Student: How does a small protein grip a site where exposed hydrophobic side chains lie among positive charges and the edges of strands? The target is a Nocardia protein of peptidase inhibitor family I36.

Target sequence: MLSIGIAAGGAAFSAAPASALSSYDCPGGTFCGWDGRDGAGNMIVQVNANCVLHDIGNGGAGDQLTSYWNRTRKTVGLYDWMGDHWQLLASVADNKRGTLPHAADKKTDAVQVCI

Starting minibinder: QSFSGLEAVYPEIKALAEAYGYKAEKISNNVIVIKKIDDDDEDEIADILYDDDGEGPFALMFHADPDDDDQKAFESDDFDELLAQLRALLESR

The two are predicted to dock like this:
Amino acid sequence: MLSIGIAAGGAAFSAAPASALSSYDCPGGTFCGWDGRDGAGNMIVQVNANCVLHDIGNGGAGDQLTSYWNRTRKTVGLYDWMGDHWQLLASVADNKRGTLPHAADKKTDAVQVCI
Amino acid sequence: QSFSGLEAVYPEIKALAEAYGYKAEKISNNVIVIKKIDDDDEDEIADILYDDDGEGPFALMFHADPDDDDQKAFESDDFDELLAQLRALLESR
Repeated sequence: MLSIGIAAGGAAFSAAPASALSSYDCPGGTFCGWDGRDGAGNMIVQVNANCVLHDIGNGGAGDQLTSYWNRTRKTVGLYDWMGDHWQLLASVADNKRGTLPHAADKKTDAVQVCI
Repeated sequence: QSFSGLEAVYPEIKALAEAYGYKAEKISNNVIVIKKIDDDDEDEIADILYDDDGEGPFALMFHADPDDDDQKAFESDDFDELLAQLRALLESR
């Protein structure tokens, strides 16, 4: 929240509190992933609903995904690169959002739409 | 190893789900999905995940209401504790 002009008397807040406004800012028709819990932190992946595997590890966003929201209308798979193959970590049904458990947290190297 | 994680416990999970009128599908060695028996495309009510390094913990991801987009998770290294949590979820239905 930024006050302009009249509130110049020492109440100049330079930024809105991101955590108060955070939580799942994800365009319809996409799959979004964040490096924080509950749709917070940095969005590290945003992919469209095309039925392809999106390699996010090769783009530098690997091993960071903690929370997700699937708005693609398709089932999304989260994969870990095991050195010679993709290993499924989690299946995310349409419209589901949440925070990955320890078993799958910060391991995703690819997001596949239409599994 | 990921191959031994859920493979060994899948029959127990399947039996529990079926006792409450659900099905359990193992879609990989790391992921089992729980859903209604006659529901080809409708919401999964829960998933069971296992660490792909084979060291645990087990995780139960779930939502209590089909209209609730928010999934929750319960984790345990103790499979009996995970199974008790799954039973509690299925009974709440």

Tutor: It has to cover nonpolar surface while finding partners for the polar groups it buries. The structures and outcomes we discuss are all computed, and none comes from an experiment. Each variant is made from the best design so far, the incumbent, and compared with it.

Student: What happens on changing the binder's serine 28 to tyrosine? The serine lies in a strand, against the target's Leu88.

Tutor: Predicted binding is far weaker. The tyrosine still meets Leu88, but the binder's Asp52 slips away from the target's Met82 and Leu89. The large ring may displace this edge of the binder.

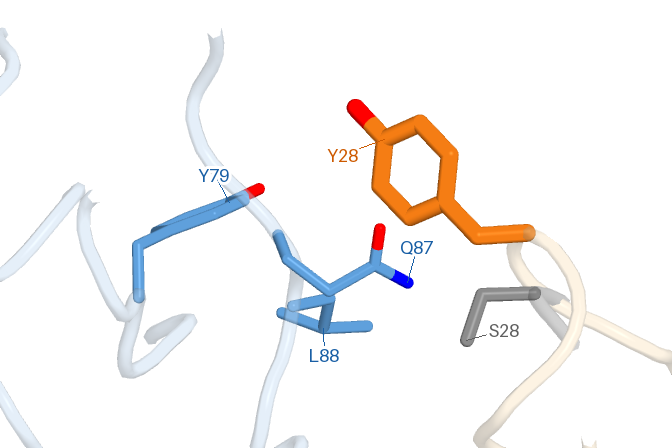
Serine 28 to tyrosine beside Tyr79, Gln87 and Leu88, with the old side chain gray, the new one orange and target residues blue. Here and below, any dashes link polar atoms that lie close in one sampled model; only those that persist from model to model count as bonds in the text.

Student: Take leucine 49 to phenylalanine with aspartate 69 to glutamate. The leucine rests on the target's Ala90 and Pro101; the aspartate touches its Asn95 and pairs backbones with its Arg97.

Tutor: Together they are predicted to impair binding greatly. Glu69 keeps those contacts and also leans on Arg97, while Phe49 moves to the target's Leu89, Ala103 and Ala104. Leaving Pro101 is a plausible cost, though neither change is tested alone.

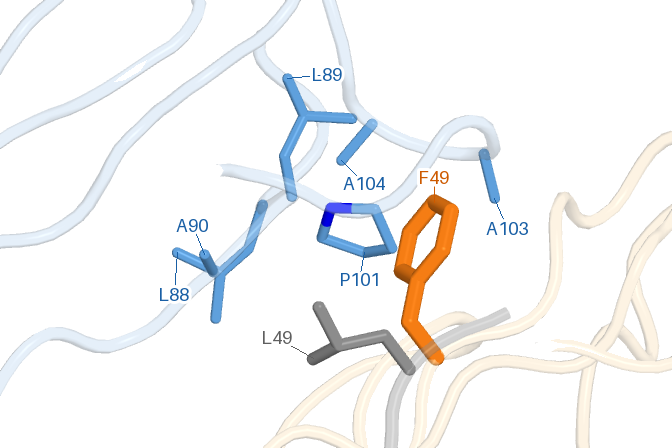
Leucine 49 to phenylalanine among the target's Leu89, Ala90, Pro101, Ala103 and Ala104.

Student: And aspartate 47 to arginine with alanine 59 to arginine? The aspartate grazes the target's Ser91, and the alanine sits on its Pro101.

Tutor: That variant is far inferior by the score, and no reliable complex emerges. A long, charged side chain probably cannot fit where a methyl group meets the proline, but Arg47 may share the blame.

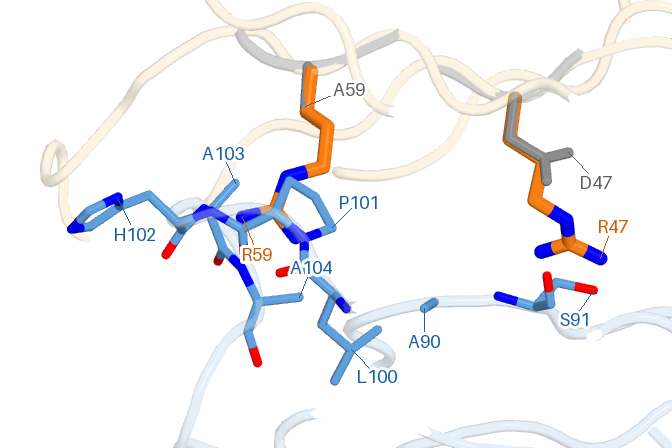
Alanine 59 and aspartate 47 to arginine, laid onto the earlier pose near the target's Ser91 and Pro101.

Student: What about methionine 61 to phenylalanine with proline 66 to lysine? The methionine contacts the target's Tyr68 and Pro101, while the proline just brushes its Lys96.

Tutor: Predicted binding falls sharply, and the binder's placement becomes uncertain. A rigid ring may not fit where methionine bends, or the new lysine may loosen its loop and repel Lys96.

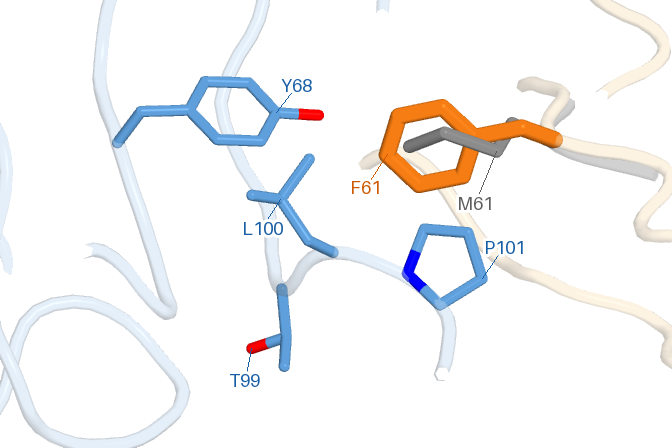
Methionine 61 to phenylalanine near the target's Tyr68, Thr99 and Pro101.

Student: Alanine 73 to glycine removes only a methyl group, which hardly reaches the target's Pro101. Does it matter?

Tutor: It is predicted to impair binding severely. The glycine makes no lasting contact, and the binder's Asp52 loses the target's Leu89. So faint an original contact explains little; glycine's flexibility may unsettle the strand.

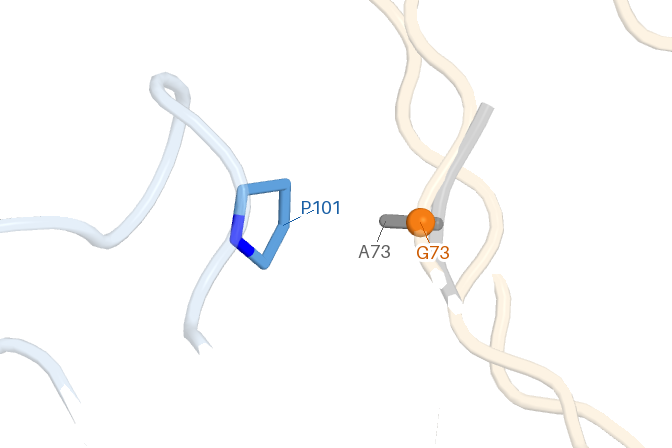
Alanine 73 to glycine beside the target's Pro101.

Student: Next is aspartate 51 to serine. This loop residue touches the target's Ala103 and forms a salt bridge with its Lys107.

Tutor: Predicted binding is stronger, and this becomes the incumbent. Serine stays against Ala103 and hydrogen-bonds to Lys107. The binder's Glu75 gains a hydrogen bond to the target's His102 while losing one to the Ala103 backbone. A small neutral group may satisfy the lysine with less charge crowding in this very acidic loop.

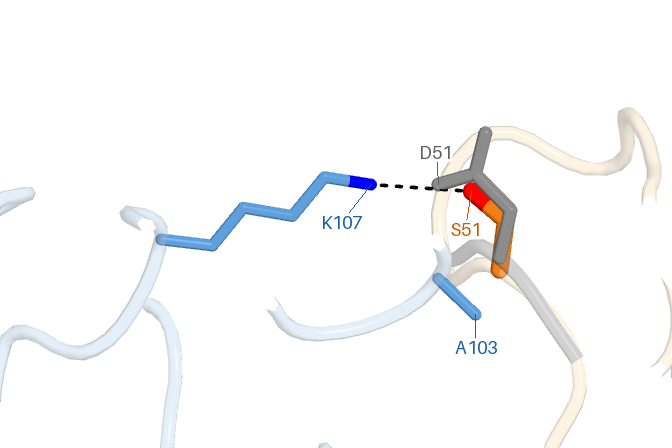
Aspartate 51 to serine with the target's Ala103 and Lys107.

Student: Now leucine 49 to valine with glutamine 71 to aspartate? The leucine covers the target's Ala90 and Pro101. The glutamine hydrogen-bonds to its Tyr68, lies against Lys96 and pairs backbones with Arg97.

Tutor: By the score, the pair is far inferior. Val49 only skims the target's Leu89, Ala103 and Ala104. Asp71 keeps the hydrogen bonds but leans on Arg97 instead of Lys96. Both replacements for Leu49 abandon Pro101, suggesting that leucine's shape matters, although each comes with another change.

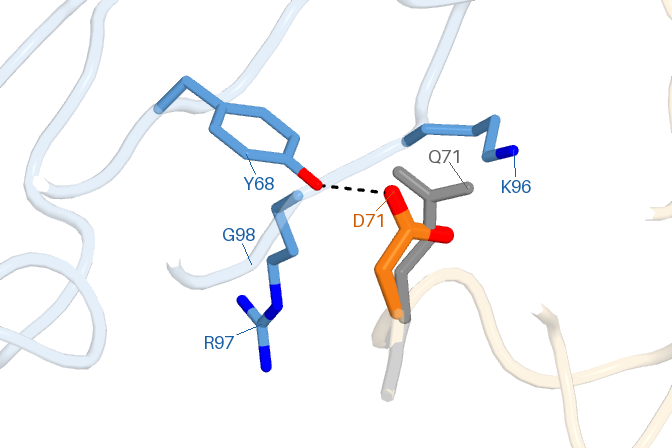
Glutamine 71 to aspartate near the target's Tyr68, Lys96 and Arg97.

Student: How about aspartate 41 to glutamate with alanine 59 to leucine? The aspartate has no consistent partner, and the alanine meets the target's Pro101.

Tutor: Binding is predicted to be much weaker, with no trustworthy docking. Since position 41 starts outside the interface, crowding at 59 seems the likelier cause, even with a nonpolar replacement.

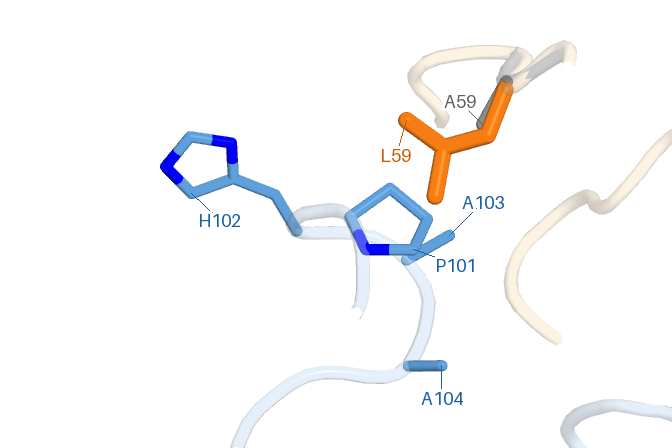
Alanine 59 to leucine, laid onto the earlier pose near the target's Pro101, His102 and Ala103.

Student: Consider glutamate 44 to lysine with glutamine 71 to tyrosine. The glutamate touches the target's Ala93, and the glutamine again holds its Tyr68, Lys96 and Arg97.

Tutor: These are predicted to impair binding. Lys44 hydrogen-bonds to the target's Ser91, and the binder's Asp69 to its Asn95. Tyr71 keeps the backbone pairing and the Lys96 contact, but rests on Tyr68 without a hydrogen bond. That loss may outweigh the gains, or the charge reversal at 44 may be costly.

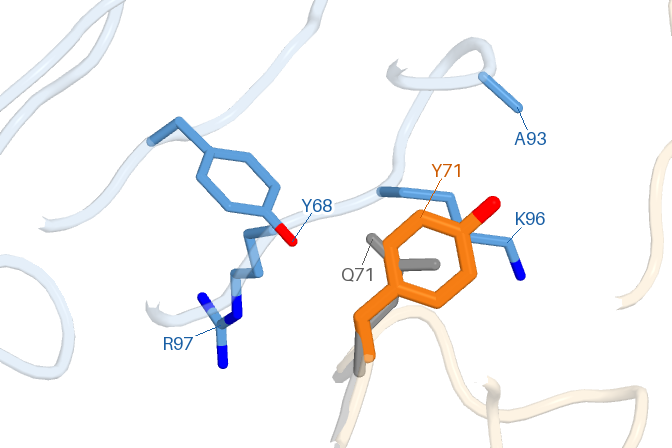
Glutamine 71 to tyrosine near the target's Tyr68, Lys96 and Arg97.

Student: What of glutamate 75 to methionine? The glutamate lies against the target's Pro101 and His102, hydrogen-bonding to the histidine's side chain and backbone.

Tutor: The variant is inferior by the score. Methionine retains only Pro101. It has similar reach but no carboxylate, so the missing hydrogen bonds probably explain the drop.

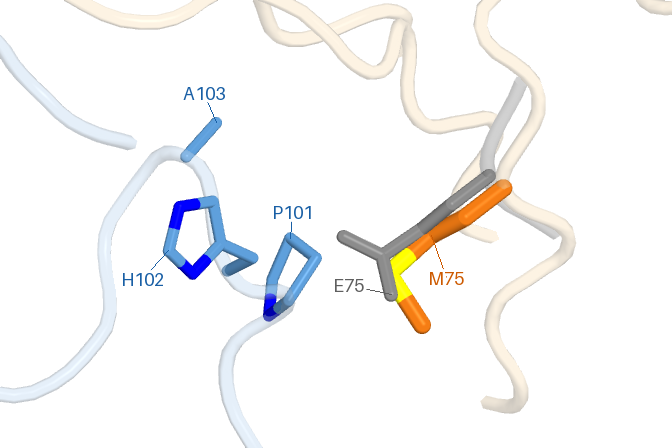
Glutamate 75 to methionine beside the target's Pro101, His102 and Ala103.

Student: And glutamate 75 to isoleucine, at that same contact with Pro101 and His102?

Tutor: Predicted binding is far weaker, and no dependable arrangement is found. Isoleucine also lacks hydrogen-bonding groups, and its branching near the backbone may add a poor fit.

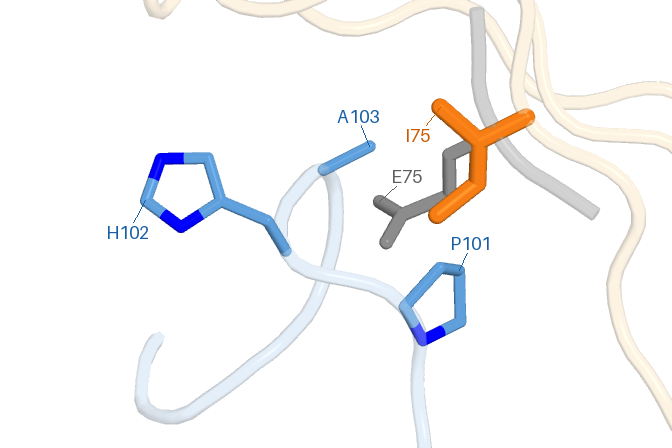
Glutamate 75 to isoleucine beside the target's Pro101, His102 and Ala103.

Student: Then glutamate 75 to tyrosine, facing those same target residues?

Tutor: It is predicted to impair binding heavily, again leaving the complex unresolved. Tyrosine can hydrogen-bond, but its ring presumably holds the hydroxyl in the wrong place. The position appears to favor a slender side chain with an acidic tip.

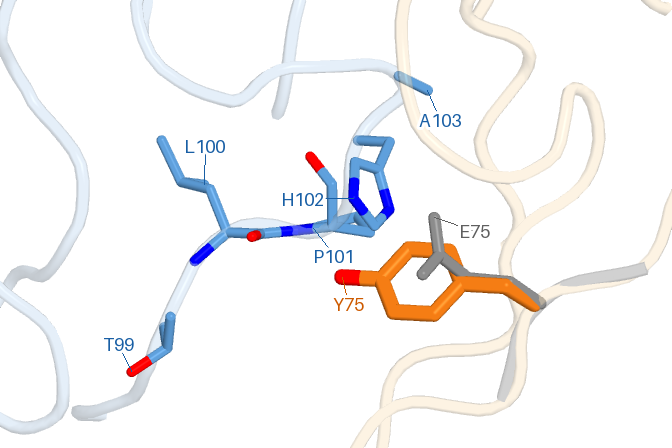
Glutamate 75 to tyrosine, laid onto the earlier pose near the target's Pro101, His102 and Ala103.

Student: Suppose we change serine 28 to methionine and serine 51 to methionine. The first touches the target's Leu88; the second touches its Ala103 and hydrogen-bonds to Lys107.

Tutor: The result is far inferior by the score. Met28 stays on Leu88, but Met51 turns to the target's Leu89. So does the binder's Leu49, leaving Ala90 and Pro101, and its Asp53 loses a salt bridge to Lys107. New hydrogen bonds form to the target's Gln87 and Leu88, yet the shift apparently costs more. Either methionine could be responsible.

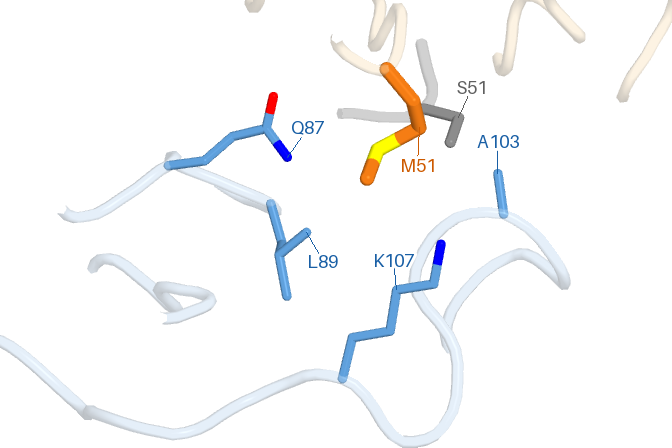
Serine 51 to methionine among the target's Gln87, Leu89, Ala103 and Lys107.

Student: What does phenylalanine 3 to threonine do? That residue has no regular contact with the target.

Tutor: Predicted binding is essentially unchanged, so the incumbent stays. Threonine makes no contact either. Elsewhere, the binder's Val31 reaches the target's Ala90, and its Glu75 drops the side-chain hydrogen bond to His102, so that particular bond may be dispensable.

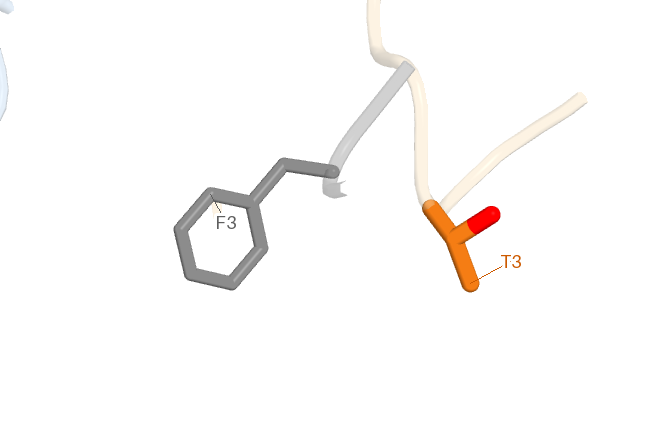
Phenylalanine 3 to threonine, with the old binder laid onto the new pose and no target residue close enough to draw.

Student: And alanine 59 to isoleucine with aspartate 70 to alanine? The alanine sits on the target's Pro101, and the aspartate forms a salt bridge with its Arg97.

Tutor: Predicted binding is much weaker, with no credible binding position. Removing the salt bridge could hurt, but every enlargement of Ala59 has accompanied this result. That suggests a tight space, though none isolates it.

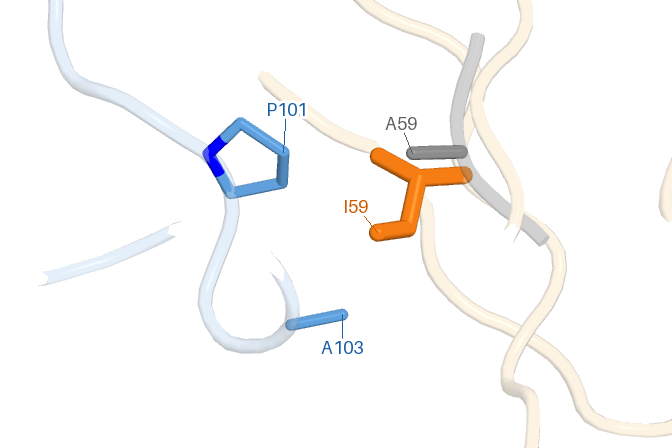
Alanine 59 to isoleucine near the target's Pro101 and Ala103.

Student: How does phenylalanine 3 to proline fare, at that position away from the target?

Tutor: It is about level by the score and is not kept. Proline also stays clear of the target, so this position seems to matter little to the interface.

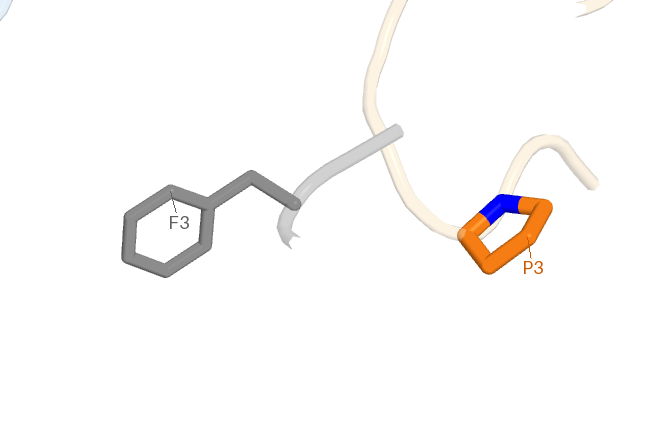
Phenylalanine 3 to proline, with the old binder laid onto the new pose and no target residue close enough to draw.

Student: What about aspartate 52 to methionine? The aspartate touches the target's Met82, Gln87 and Leu89 and forms a salt bridge with Lys107, but lies near the like charge of its Asp80.

Tutor: The change is predicted to impair binding. Methionine keeps only Gln87, while the binder's Asn30 gains a hydrogen bond to the target's Leu88 backbone. Relieving the repulsion apparently does not repay the lost salt bridge and packing.

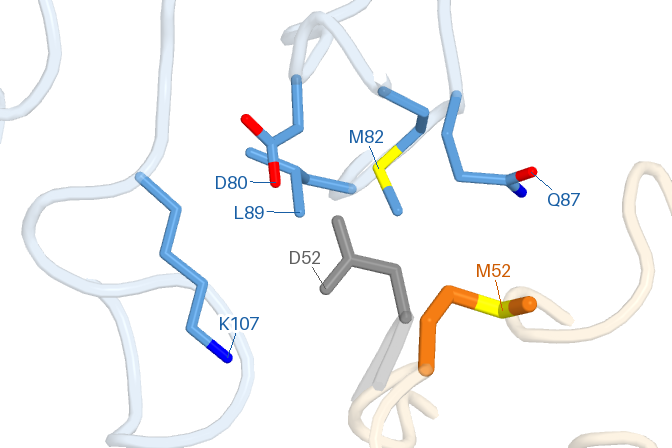
Aspartate 52 to methionine among the target's Asp80, Met82, Gln87, Leu89 and Lys107.

Student: And glycine 54 to valine with histidine 63 to serine? The glycine has no stable partner, and the histidine lies against the target's Lys96.

Tutor: This pair is predicted to improve binding and becomes the incumbent. Val54 reaches the target's His102, and Ser63 hydrogen-bonds to Lys96. The binder's Asp47 and Ala73 also settle against the target's Ser91 and Pro101, respectively. Added nonpolar cover and a compact partner for the lysine could both help; their shares cannot be separated.

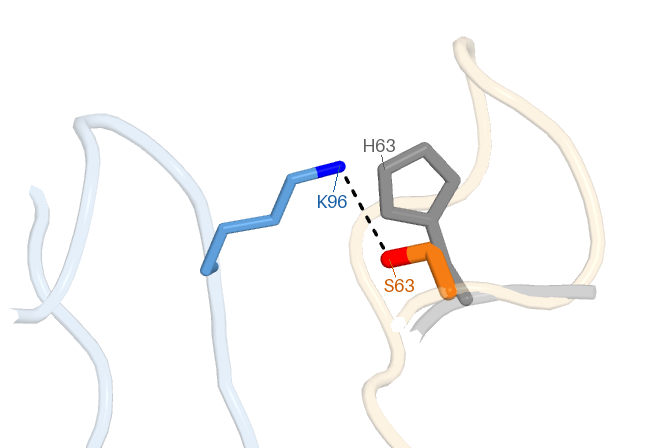
Histidine 63 to serine beside the target's Lys96.

Student: Which design is best overall?

Tutor: That one, which carries aspartate 51 to serine, glycine 54 to valine and histidine 63 to serine. Its predicted binding is far stronger than the starting design's, and its interface is modelled with confidence.

Final sequence: QSFSGLEAVYPEIKALAEAYGYKAEKISNNVIVIKKIDDDDEDEIADILYSDDVEGPFALMFSADPDDDDQKAFESDDFDELLAQLRALLESR

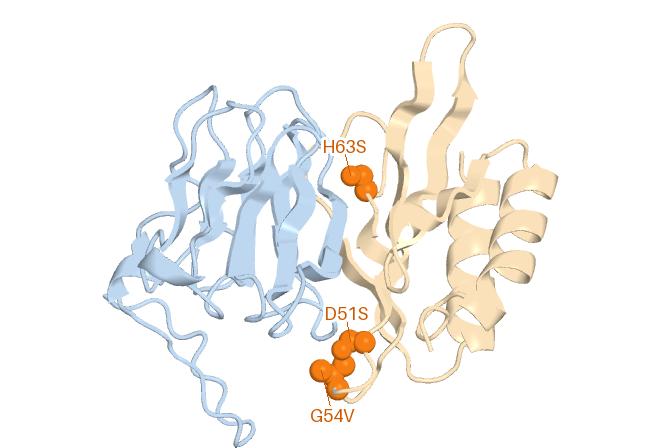
The final complex, with the target pale blue, the binder pale orange and side chains that differ from the start as orange spheres.

Student: So what does this target want from a binder?

Tutor: The predictions favor a close, mostly nonpolar fit around the target's Pro101, supplied by the binder's Leu49, Ala59, Met61 and Ala73. The target's Leu88 is covered by the binder's Ile27, Ser28 and Val31.

Around these patches they favor well-placed polar groups. The binder's Glu75 hydrogen-bonds to the target's His102, with Val54 alongside. Serines at 51 and 63 engage the target's Lys107 and Lys96, while aspartates at 53 and 70 pair with its Lys107 and Arg97. The binder's Gln71 hydrogen-bonds to the target's Tyr68 and, like Asp69, joins the backbone of its Arg97.

They disfavor bulk at binder position 28, glycine at 73, methionine at 52, and nonpolar or aromatic replacements at 75. Enlarging 59 or reshaping 49, 61 or 71 also looks unfavorable, though that evidence comes only from paired changes.